# Side-chain replacements at a nanobody interface with a Burkholderiales pathogenicity locus protein

The nanobody considered here covers a largely helical surface on a pathogenicity locus protein from Burkholderiales. Alanine, threonine, cysteine and leucine side chains make up much of this patch, which runs into neighbouring loops and is bordered by a tryptophan and several charged residues. All structures and binding outcomes are predictions from computed models, not measurements.

The target sequence, which may be one domain of the protein, is: MPDLMSHASSTASPRFADAERRHLLKTPGLGPIVIERLEAAGISSMATLHRLGVETVVCALCTPGTNLAWRNRRNALQQALTSYLHRSGA

The starting nanobody (VHH) sequence is: QVQLVESGGGLVQAGGSLRLSCAASGSLSFIIAMGWYRQAPGKQRELVAAINSDGAIKYADSVKGRFTISRDNAKNTVYLQMNSLKPGDTAVYYCNLLQKARGDVSLYWGQGTQVTVSS

A model of the two together, with the target as the first chain:
Amino acid sequence: MPDLMSHASSTASPRFADAERRHLLKTPGLGPIVIERLEAAGISSMATLHRLGVETVVCALCTPGTNLAWRNRRNALQQALTSYLHRSGA
Amino acid sequence: QVQLVESGGGLVQAGGSLRLSCAASGSLSFIIAMGWYRQAPGKQRELVAAINSDGAIKYADSVKGRFTISRDNAKNTVYLQMNSLKPGDTAVYYCNLLQKARGDVSLYWGQGTQVTVSS
């Protein structure tokens, strides 16, 4: 039996569900690093992103001196949220 | 829970200044960001300025160079210094606060303070 008991799911930070992660990754401008930063900030579902609003979330994730990347991330996150809501009817 | 109280709004002539304050109280935890938003009649609420826990600051293009956001961490208070005010700055100004507690993220809003800029 090569499998390990260490699959215990009590990780420090929640993660996006696989379907939502795949949806985000389909959006140009969103990669694994942005998703990991969302998760580290406690944002791990599209429902949470919708509830908080993209502008609030991007302000939370900004770093000094990254003005162009911030604008691109805002637009990408909004596109991903809008397309997600069309699919889910929320 | 968390309460946000905005103050400092009022009526001012174009070219004038106001300083808004937003004091947070209650069950405060790790504050990720605080910000100022505004909503004029018939318009959508828009970002004015925000500051996050890393110290990054963002301004709306329409207020850049005229408004300054600052934070007093000891008082859990954020300020907005508003200079060179224009009639187009007339709106209700809302403070918000995003915090993280035990992996959960919560967003709080104040009730707003009116700013009216007369020509």

Numbering is sequential along each chain and follows no antibody scheme. In the starting model, the binder's CDR1 loop rests on target Ala60, CDR2 follows the target from Cys59 to Pro64, and CDR3 covers target Ala40 to Gly42 and Leu52. From the binder's framework, Tyr37 and Leu47 reach target Glu55, Thr56 and Cys59. Each candidate is made from the current lead, the best design at that point, and compared with it.

## The CDR contacts around target Cys59 and Gly42

The first candidate, p.Ala33Val, enlarges a CDR1 residue that rests against target Ala60. Its interaction is predicted to gain strength over the starting design, and it becomes the current lead. Val33 touches both Cys59 and Ala60 of the target, suggesting that its two added methyl groups fill spare room against the helix. Elsewhere, binder Asn96 gains a hydrogen bond to target Thr56, while binder Lys58 and Leu107 lose contact with target Trp70 and Thr56, respectively.

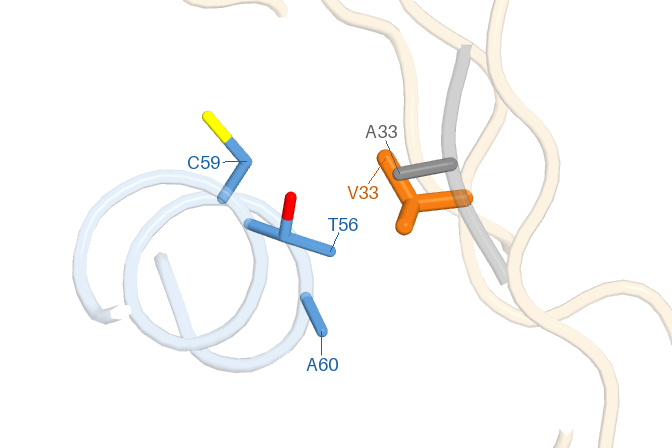
The p.Ala33Val replacement is shown with the old side chain in gray, the new one in orange, and target Thr56, Cys59 and Ala60 in blue. Throughout, dashed lines are the polar contacts of just the one model drawn; the text goes by what most predictions agree on, which may be fewer bonds.

The p.Lys58Val + p.Val105Ala candidate changes a CDR2 lysine now lying against target Cys59, and a CDR3 valine that touches target Gly42 and Leu52 and hydrogen-bonds through its backbone to target Arg51. Carrying both, the nanobody is predicted to be a stronger binder, and the pair is carried forward. Val58 contacts target Cys62 and Trp70, and Ala105 settles on target Gly42 with a hydrogen bond between the two backbones. A compact nonpolar group may suit the tryptophan better than lysine does, and alanine may let the main chains approach, but their contributions cannot be separated.

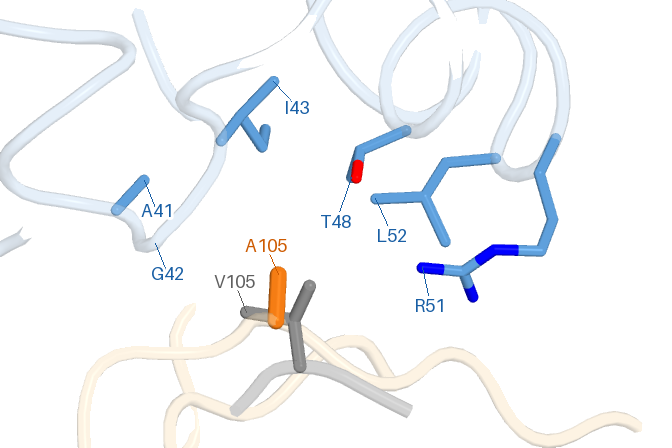
The p.Val105Ala replacement is shown near target Ala41, Gly42, Arg51 and Leu52.

In p.Asn52Met + p.Ile57Arg, CDR2 gives up an asparagine that hydrogen-bonds to the target backbone at Cys59 and Cys62, and an isoleucine that grazes target Asn67. In silico, affinity declines steeply relative to the current lead. Met52 touches target Cys62 without either hydrogen bond, Arg57 finds no stable partner, and binder Ala56 leaves target Cys62 and Thr63. The lost backbone bonds are a plausible cause, which a new hydrogen bond from binder Asp61 to target Asn67 apparently fails to offset.

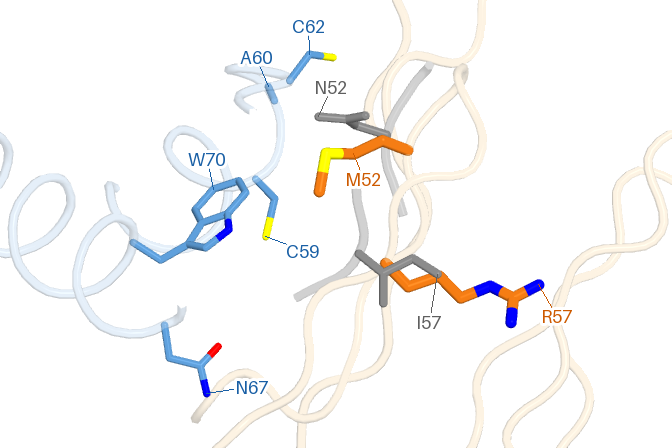
The p.Asn52Met + p.Ile57Arg replacements are shown with target Cys59, Cys62 and Asn67.

The p.Val33Gly + p.Asn52Trp candidate replaces the same asparagine along with the valine covering target Cys59 and Ala60. The modelled complex binds far less tightly than that of the current lead. No reliable arrangement emerges, so the new contacts are unknown. Glycine removes a packing side chain and tryptophan adds bulk where a small amide met the backbone, and either could be responsible.

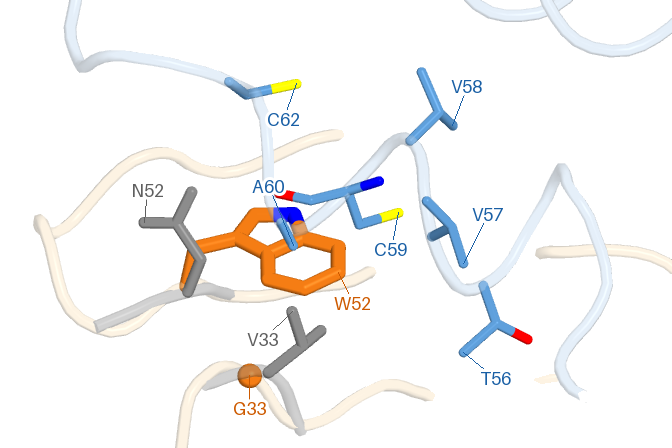
The p.Val33Gly + p.Asn52Trp variant is laid onto the current lead's pose beside target Thr56, Cys59, Ala60 and Cys62.

With p.Val33Pro + p.Leu107Arg, that valine changes together with a CDR3 leucine that, in the current lead, lies on target Leu52 and Thr56. The interaction is predicted to lose a great deal of strength, and the binder cannot be placed with confidence. Proline may distort the local backbone, while arginine would bring a charge onto a mostly nonpolar contact.

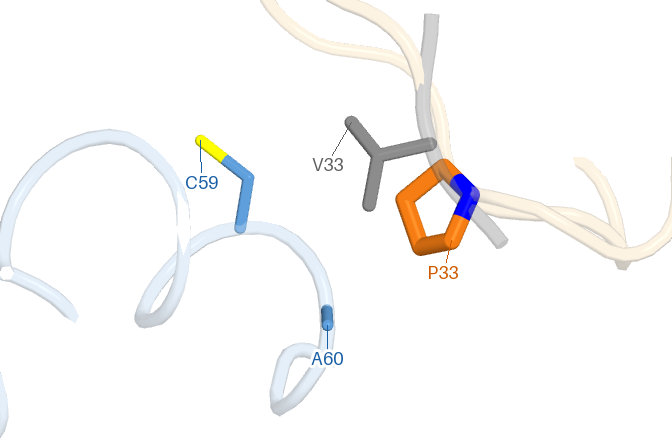
The p.Val33Pro replacement is overlaid on the current lead's pose next to target Cys59 and Ala60.

The p.Val33Trp candidate alters only the valine over target Cys59 and Ala60. With this replacement, the nanobody is expected to be a much weaker binder than the current lead. Trp33 keeps both contacts and adds packing and a backbone hydrogen bond at target Thr56, but binder Leu98 and Leu107 both lose target Leu52. The large ring probably props CDR3 away from the helix, so that extra local contact comes at a greater cost elsewhere.

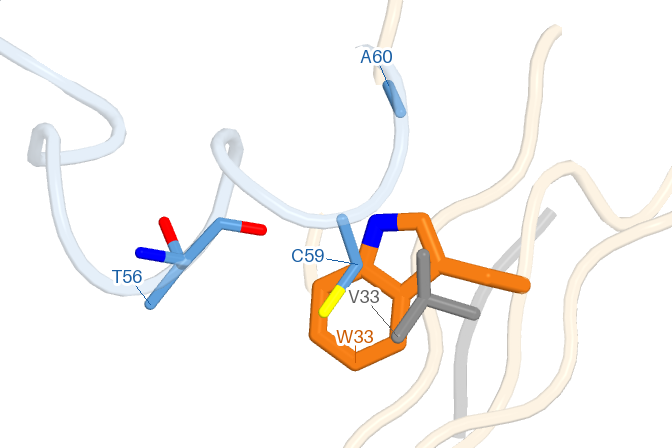
The p.Val33Trp replacement is shown against target Thr56, Cys59 and Ala60.

## The target loops and the helix from Leu52 to Ala60

The p.Asp54Phe + p.Asp104Asn candidate removes two negative charges, one resting on target Pro64 and one just reaching target Gly42. Computed affinity is on par with the current lead, which is retained. Phe54 only brushes target Ala60, Cys62 and Pro64, and Asn104 remains marginal at target Gly42. Both positions seem too peripheral here for the new side chains to bury much surface.

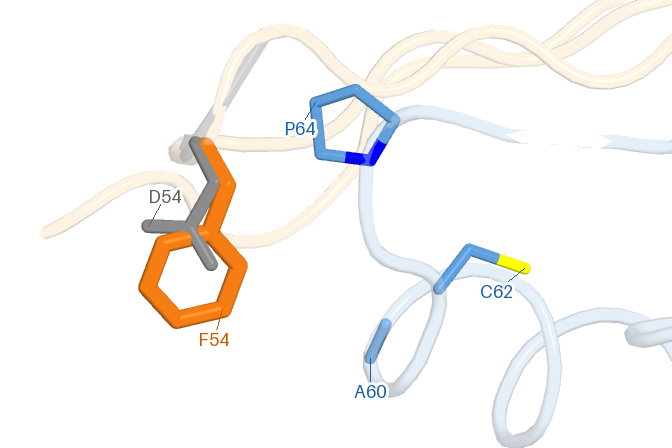
The p.Asp54Phe replacement is shown with target Ala60, Cys62 and Pro64.

In p.Gly103Trp + p.Leu107Tyr, aromatic residues replace a CDR3 glycine that skims target Gly42 and the leucine on target Leu52 and Thr56. The complex is predicted to bind much less tightly, and its geometry is uncertain. Tyrosine may be too large for the leucine's site, or the loop may need glycine's flexibility.

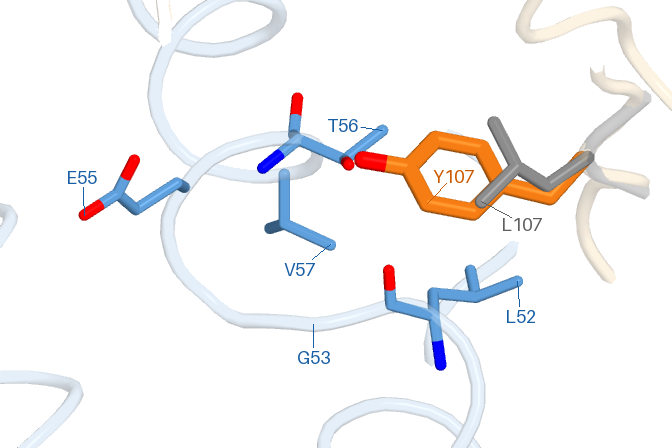
The p.Leu107Tyr replacement is superposed on the current lead's pose near target Leu52, Glu55 and Thr56.

The p.Val33Leu + p.Ile57Ala candidate lengthens the side chain on target Cys59 and Ala60 and shortens the one grazing target Asn67. The modelled interaction loses strength against the current lead. Leu33 touches target Thr56 and Cys59 but not Ala60, Ala57 has no lasting contact, and binder Leu47 loses target Cys59. Leucine's longer reach may disturb the neighbouring packing, although the change at position 57 could also contribute.

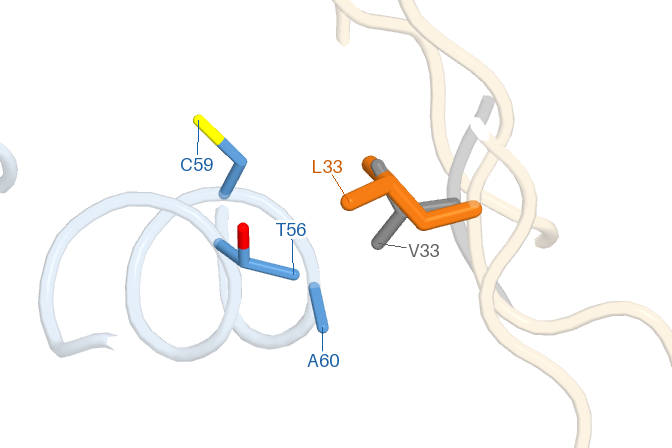
The p.Val33Leu replacement is shown beside target Thr56, Cys59 and Ala60.

## The surfaces around target Trp70 and Leu52

The p.Val58Tyr candidate puts an aromatic ring where valine meets target Cys62 and Trp70. Carrying it, the nanobody is predicted to bind about as well as the current lead, which stays in place. Tyr58 keeps target Trp70 and trades Cys62 for Asn67, while binder Leu47 and Leu107 lose target Cys59 and Thr56, respectively. There appears to be room for a ring, with gains and losses roughly cancelling.

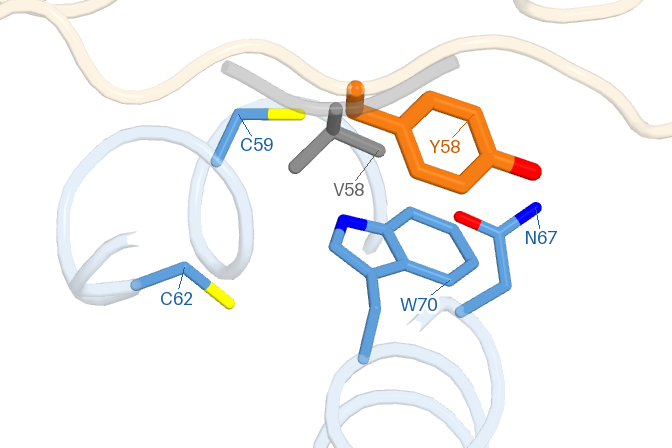
The p.Val58Tyr replacement is shown among target Cys59, Cys62, Asn67 and Trp70.

In p.Leu98Phe + p.Leu107Tyr, both CDR3 leucines on target Leu52 are replaced, the second of which also touches target Thr56. In silico, affinity falls far below that of the current lead. The binder adopts a different pose, with Phe98 on target Glu55 and Trp70, and Tyr107 on target Pro64 and Gly65, hydrogen-bonding to the backbone of Gly65 and Thr66. This relocation suggests that the original site cannot accommodate both rings.

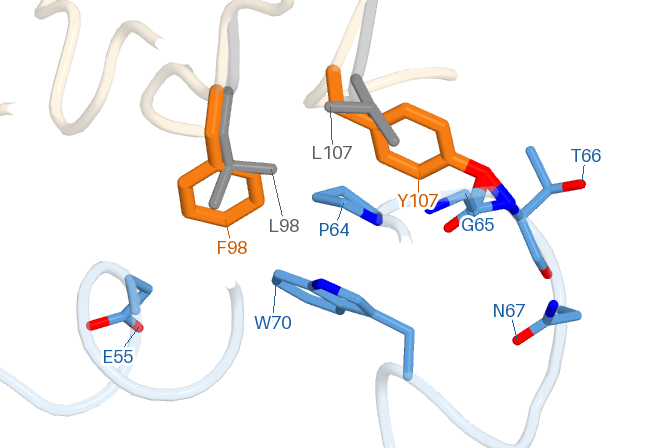
The p.Leu98Phe + p.Leu107Tyr replacements are shown with target Glu55, Pro64, Gly65, Thr66 and Trp70, with the earlier binder laid onto the variant's pose.

The p.Asp54Ala + p.Val58Thr candidate changes the aspartate on target Pro64 and the valine on target Cys62 and Trp70. The modelled complex binds about as tightly as that of the current lead, and neither replacement is kept. Ala54 scarcely reaches target Pro64, Thr58 contacts target Cys59 and Trp70, and binder Leu107 loses target Thr56. Threonine resembles valine in shape, which probably preserves the tryptophan contact.

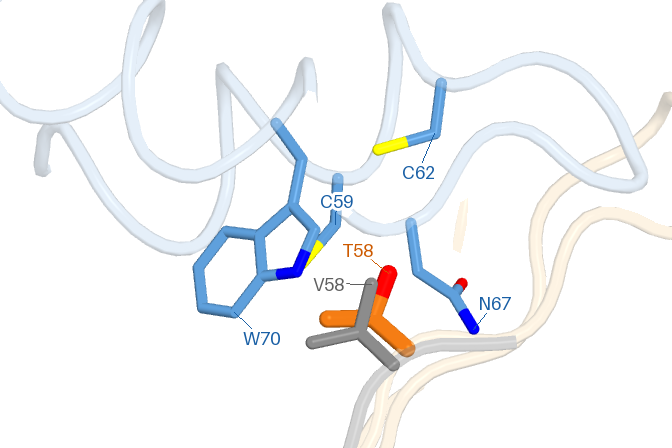
The p.Val58Thr replacement is shown with target Cys59, Cys62, Asn67 and Trp70.

With p.Asn52Trp + p.Leu107Met, the residues replaced are the asparagine bonded to the target backbone at Cys59 and Cys62 and the leucine on target Leu52 and Thr56. The interaction is predicted to lose much of its strength, and no dependable pose is found. Methionine is a fairly conservative substitute for leucine, so suspicion falls mainly on Trp52, although it is not tested alone.

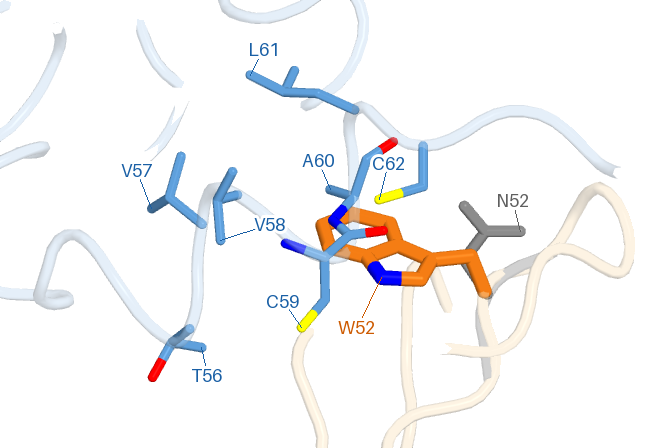
The p.Asn52Trp replacement is laid onto the current lead's pose along target Thr56 to Cys62.

The p.Val58Pro + p.Asp104Glu candidate alters the valine on target Cys62 and Trp70 and lengthens the aspartate at the fringe of target Gly42. Carrying both, the nanobody is expected to be a stronger binder, and it becomes the current lead. Pro58 touches target Cys59, Cys62 and Trp70 together, Glu104 still only grazes target Gly42, and binder Asp54 gains a salt bridge with target Arg37. The proline ring may fit this nonpolar group of residues and stiffen the end of CDR2, though a contribution from Glu104 cannot be excluded.

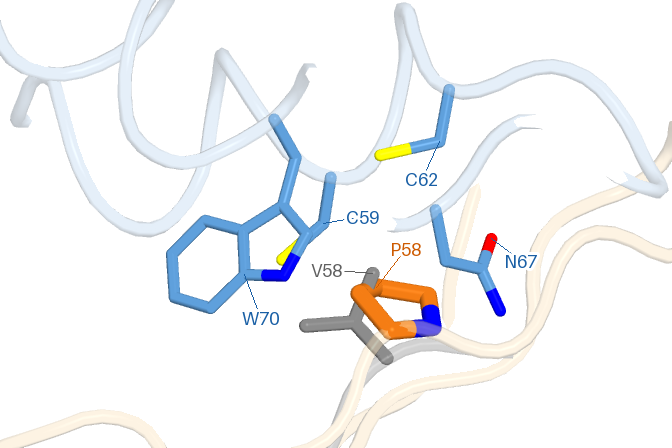
The p.Val58Pro replacement is shown among target Cys59, Cys62, Asn67 and Trp70.

## The region spanning target Arg37, Gly42 and Cys59

In p.Asp54Arg + p.Leu98Ile, the charge paired with target Arg37 is reversed, and isoleucine replaces a leucine now only lightly touching target Leu52 and Ala60. Computed affinity is level with the current lead, which is retained. Arg54 lies against target Arg37 despite their like charges, Ile98 contacts target Leu52 and Thr56, and binder Asn52 gains a hydrogen bond to the backbone of target Ala60. Either the salt bridge is worth little, or the new contacts compensate for its loss.

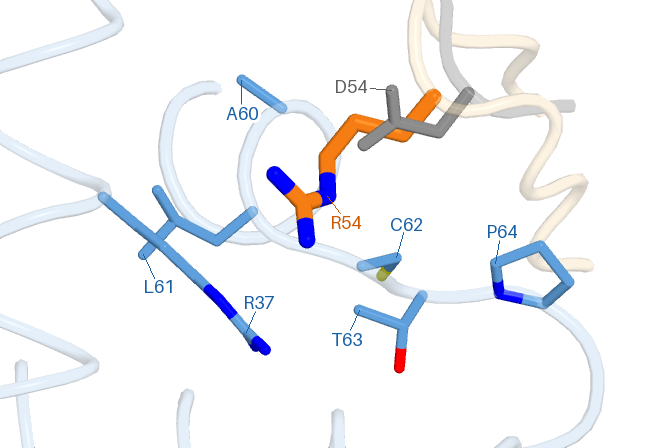
The p.Asp54Arg replacement is shown with target Arg37 and the segment from Ala60 to Pro64.

The p.Ser53Gln candidate lengthens a CDR2 residue with no persistent target contact. The complex is predicted to bind about as tightly as before, and the replacement is not adopted. Gln53 likewise finds no partner, so this side chain probably contributes little to the interface.

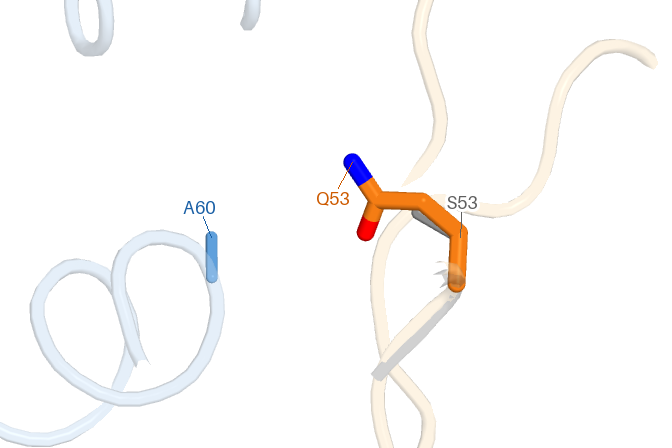
The p.Ser53Gln replacement is shown with target Ala60.

The p.Val33Gln + p.Ile57Ala candidate changes the valine that now rests on target Cys59 and the isoleucine brushing target Asn67. The modelled interaction loses strength against the current lead. Gln33 touches target Cys59 and hydrogen-bonds to its backbone, while Ala57 makes no stable contact. Binder Ile32 and Ala50 lose target Ala60 and Cys59, respectively, and the salt bridge at target Arg37 gives way to one between binder Glu104 and target Arg51. As with leucine, a longer residue 33 may unsettle its neighbours, but both candidates also carry Ala57, which could share the responsibility.

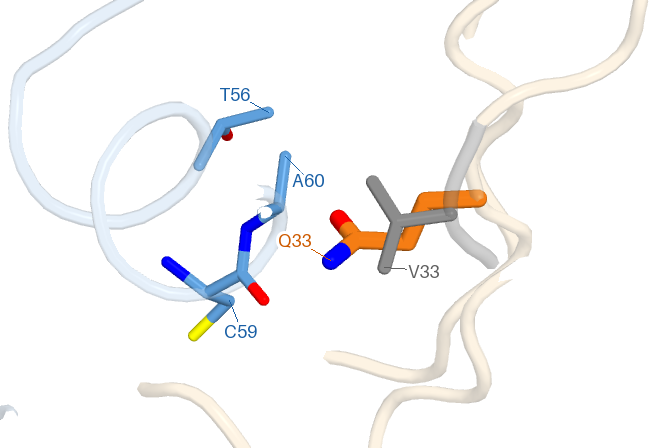
The p.Val33Gln replacement is shown against target Thr56, Cys59 and Ala60.

In p.Asn52Gly + p.Ala105Asp, the replacements fall on the asparagine bonded to target Cys59 and Cys62 and the alanine held backbone to backbone with target Gly42. So altered, the nanobody is predicted to be a far weaker binder, with no well-defined placement on the target. Glycine cannot supply the amide's hydrogen bonds, and aspartate may crowd the close approach to the target loop with a charged group.

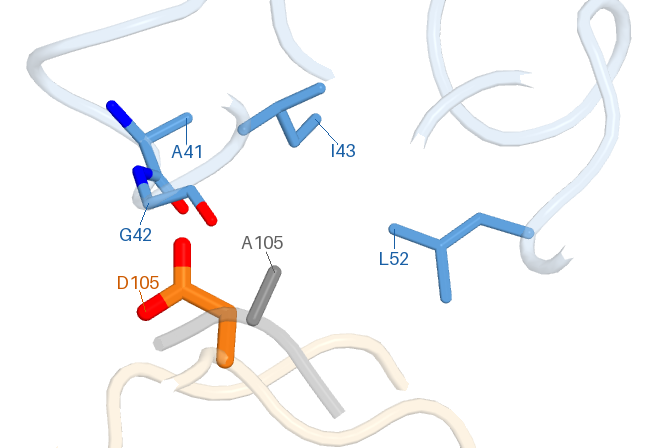
The p.Ala105Asp replacement is overlaid on the current lead's pose near target Ala41, Gly42, Ile43 and Leu52.

## The interface as a whole

The best design overall is p.Ala33Val + p.Lys58Pro + p.Asp104Glu + p.Val105Ala relative to the start. It is predicted to bind far more strongly than the starting nanobody, and its interface is modelled with confidence.

Its sequence is: QVQLVESGGGLVQAGGSLRLSCAASGSLSFIIVMGWYRQAPGKQRELVAAINSDGAIPYADSVKGRFTISRDNAKNTVYLQMNSLKPGDTAVYYCNLLQKARGEASLYWGQGTQVTVSS

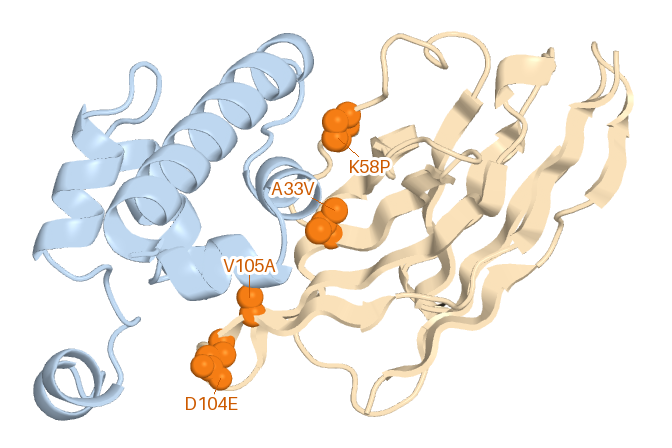
The final complex is shown with the target in pale blue, the binder in pale orange, and the side chains that differ from the start as orange spheres.

The predictions favor compact nonpolar side chains around target Cys59, supplied by binder Val33, Leu47, Ala50 and Pro58. At binder position 33, valine does better than alanine, and every candidate with a larger residue, glycine or proline fares worse than the valine lead. Position 58 is more permissive: valine, threonine and tyrosine all reach target Trp70 with similar outcomes, and proline appears in the best design.

The models also favor close hydrogen bonding to the target backbone, through the amide of binder Asn52 at target Cys59 and Cys62, binder Lys100 at target Ala40, and the main chain of a small residue 105 at target Gly42. Every candidate lacking Asn52 is predicted to be much weaker, although each carries a second replacement. Binder Leu107 covers target Leu52 and Thr56 and seems best kept, with the same caveat. Binder Tyr37 and Asn96 hydrogen-bond to target Thr56, but their importance is untested, while binder positions 53, 54 and 104 tolerate varied chemistry. On these predictions, a design should preserve the backbone hydrogen bonds, keep the central side chains small to medium and aliphatic, and avoid aromatic bulk at binder positions 33 and 52 or where CDR3 meets target Leu52.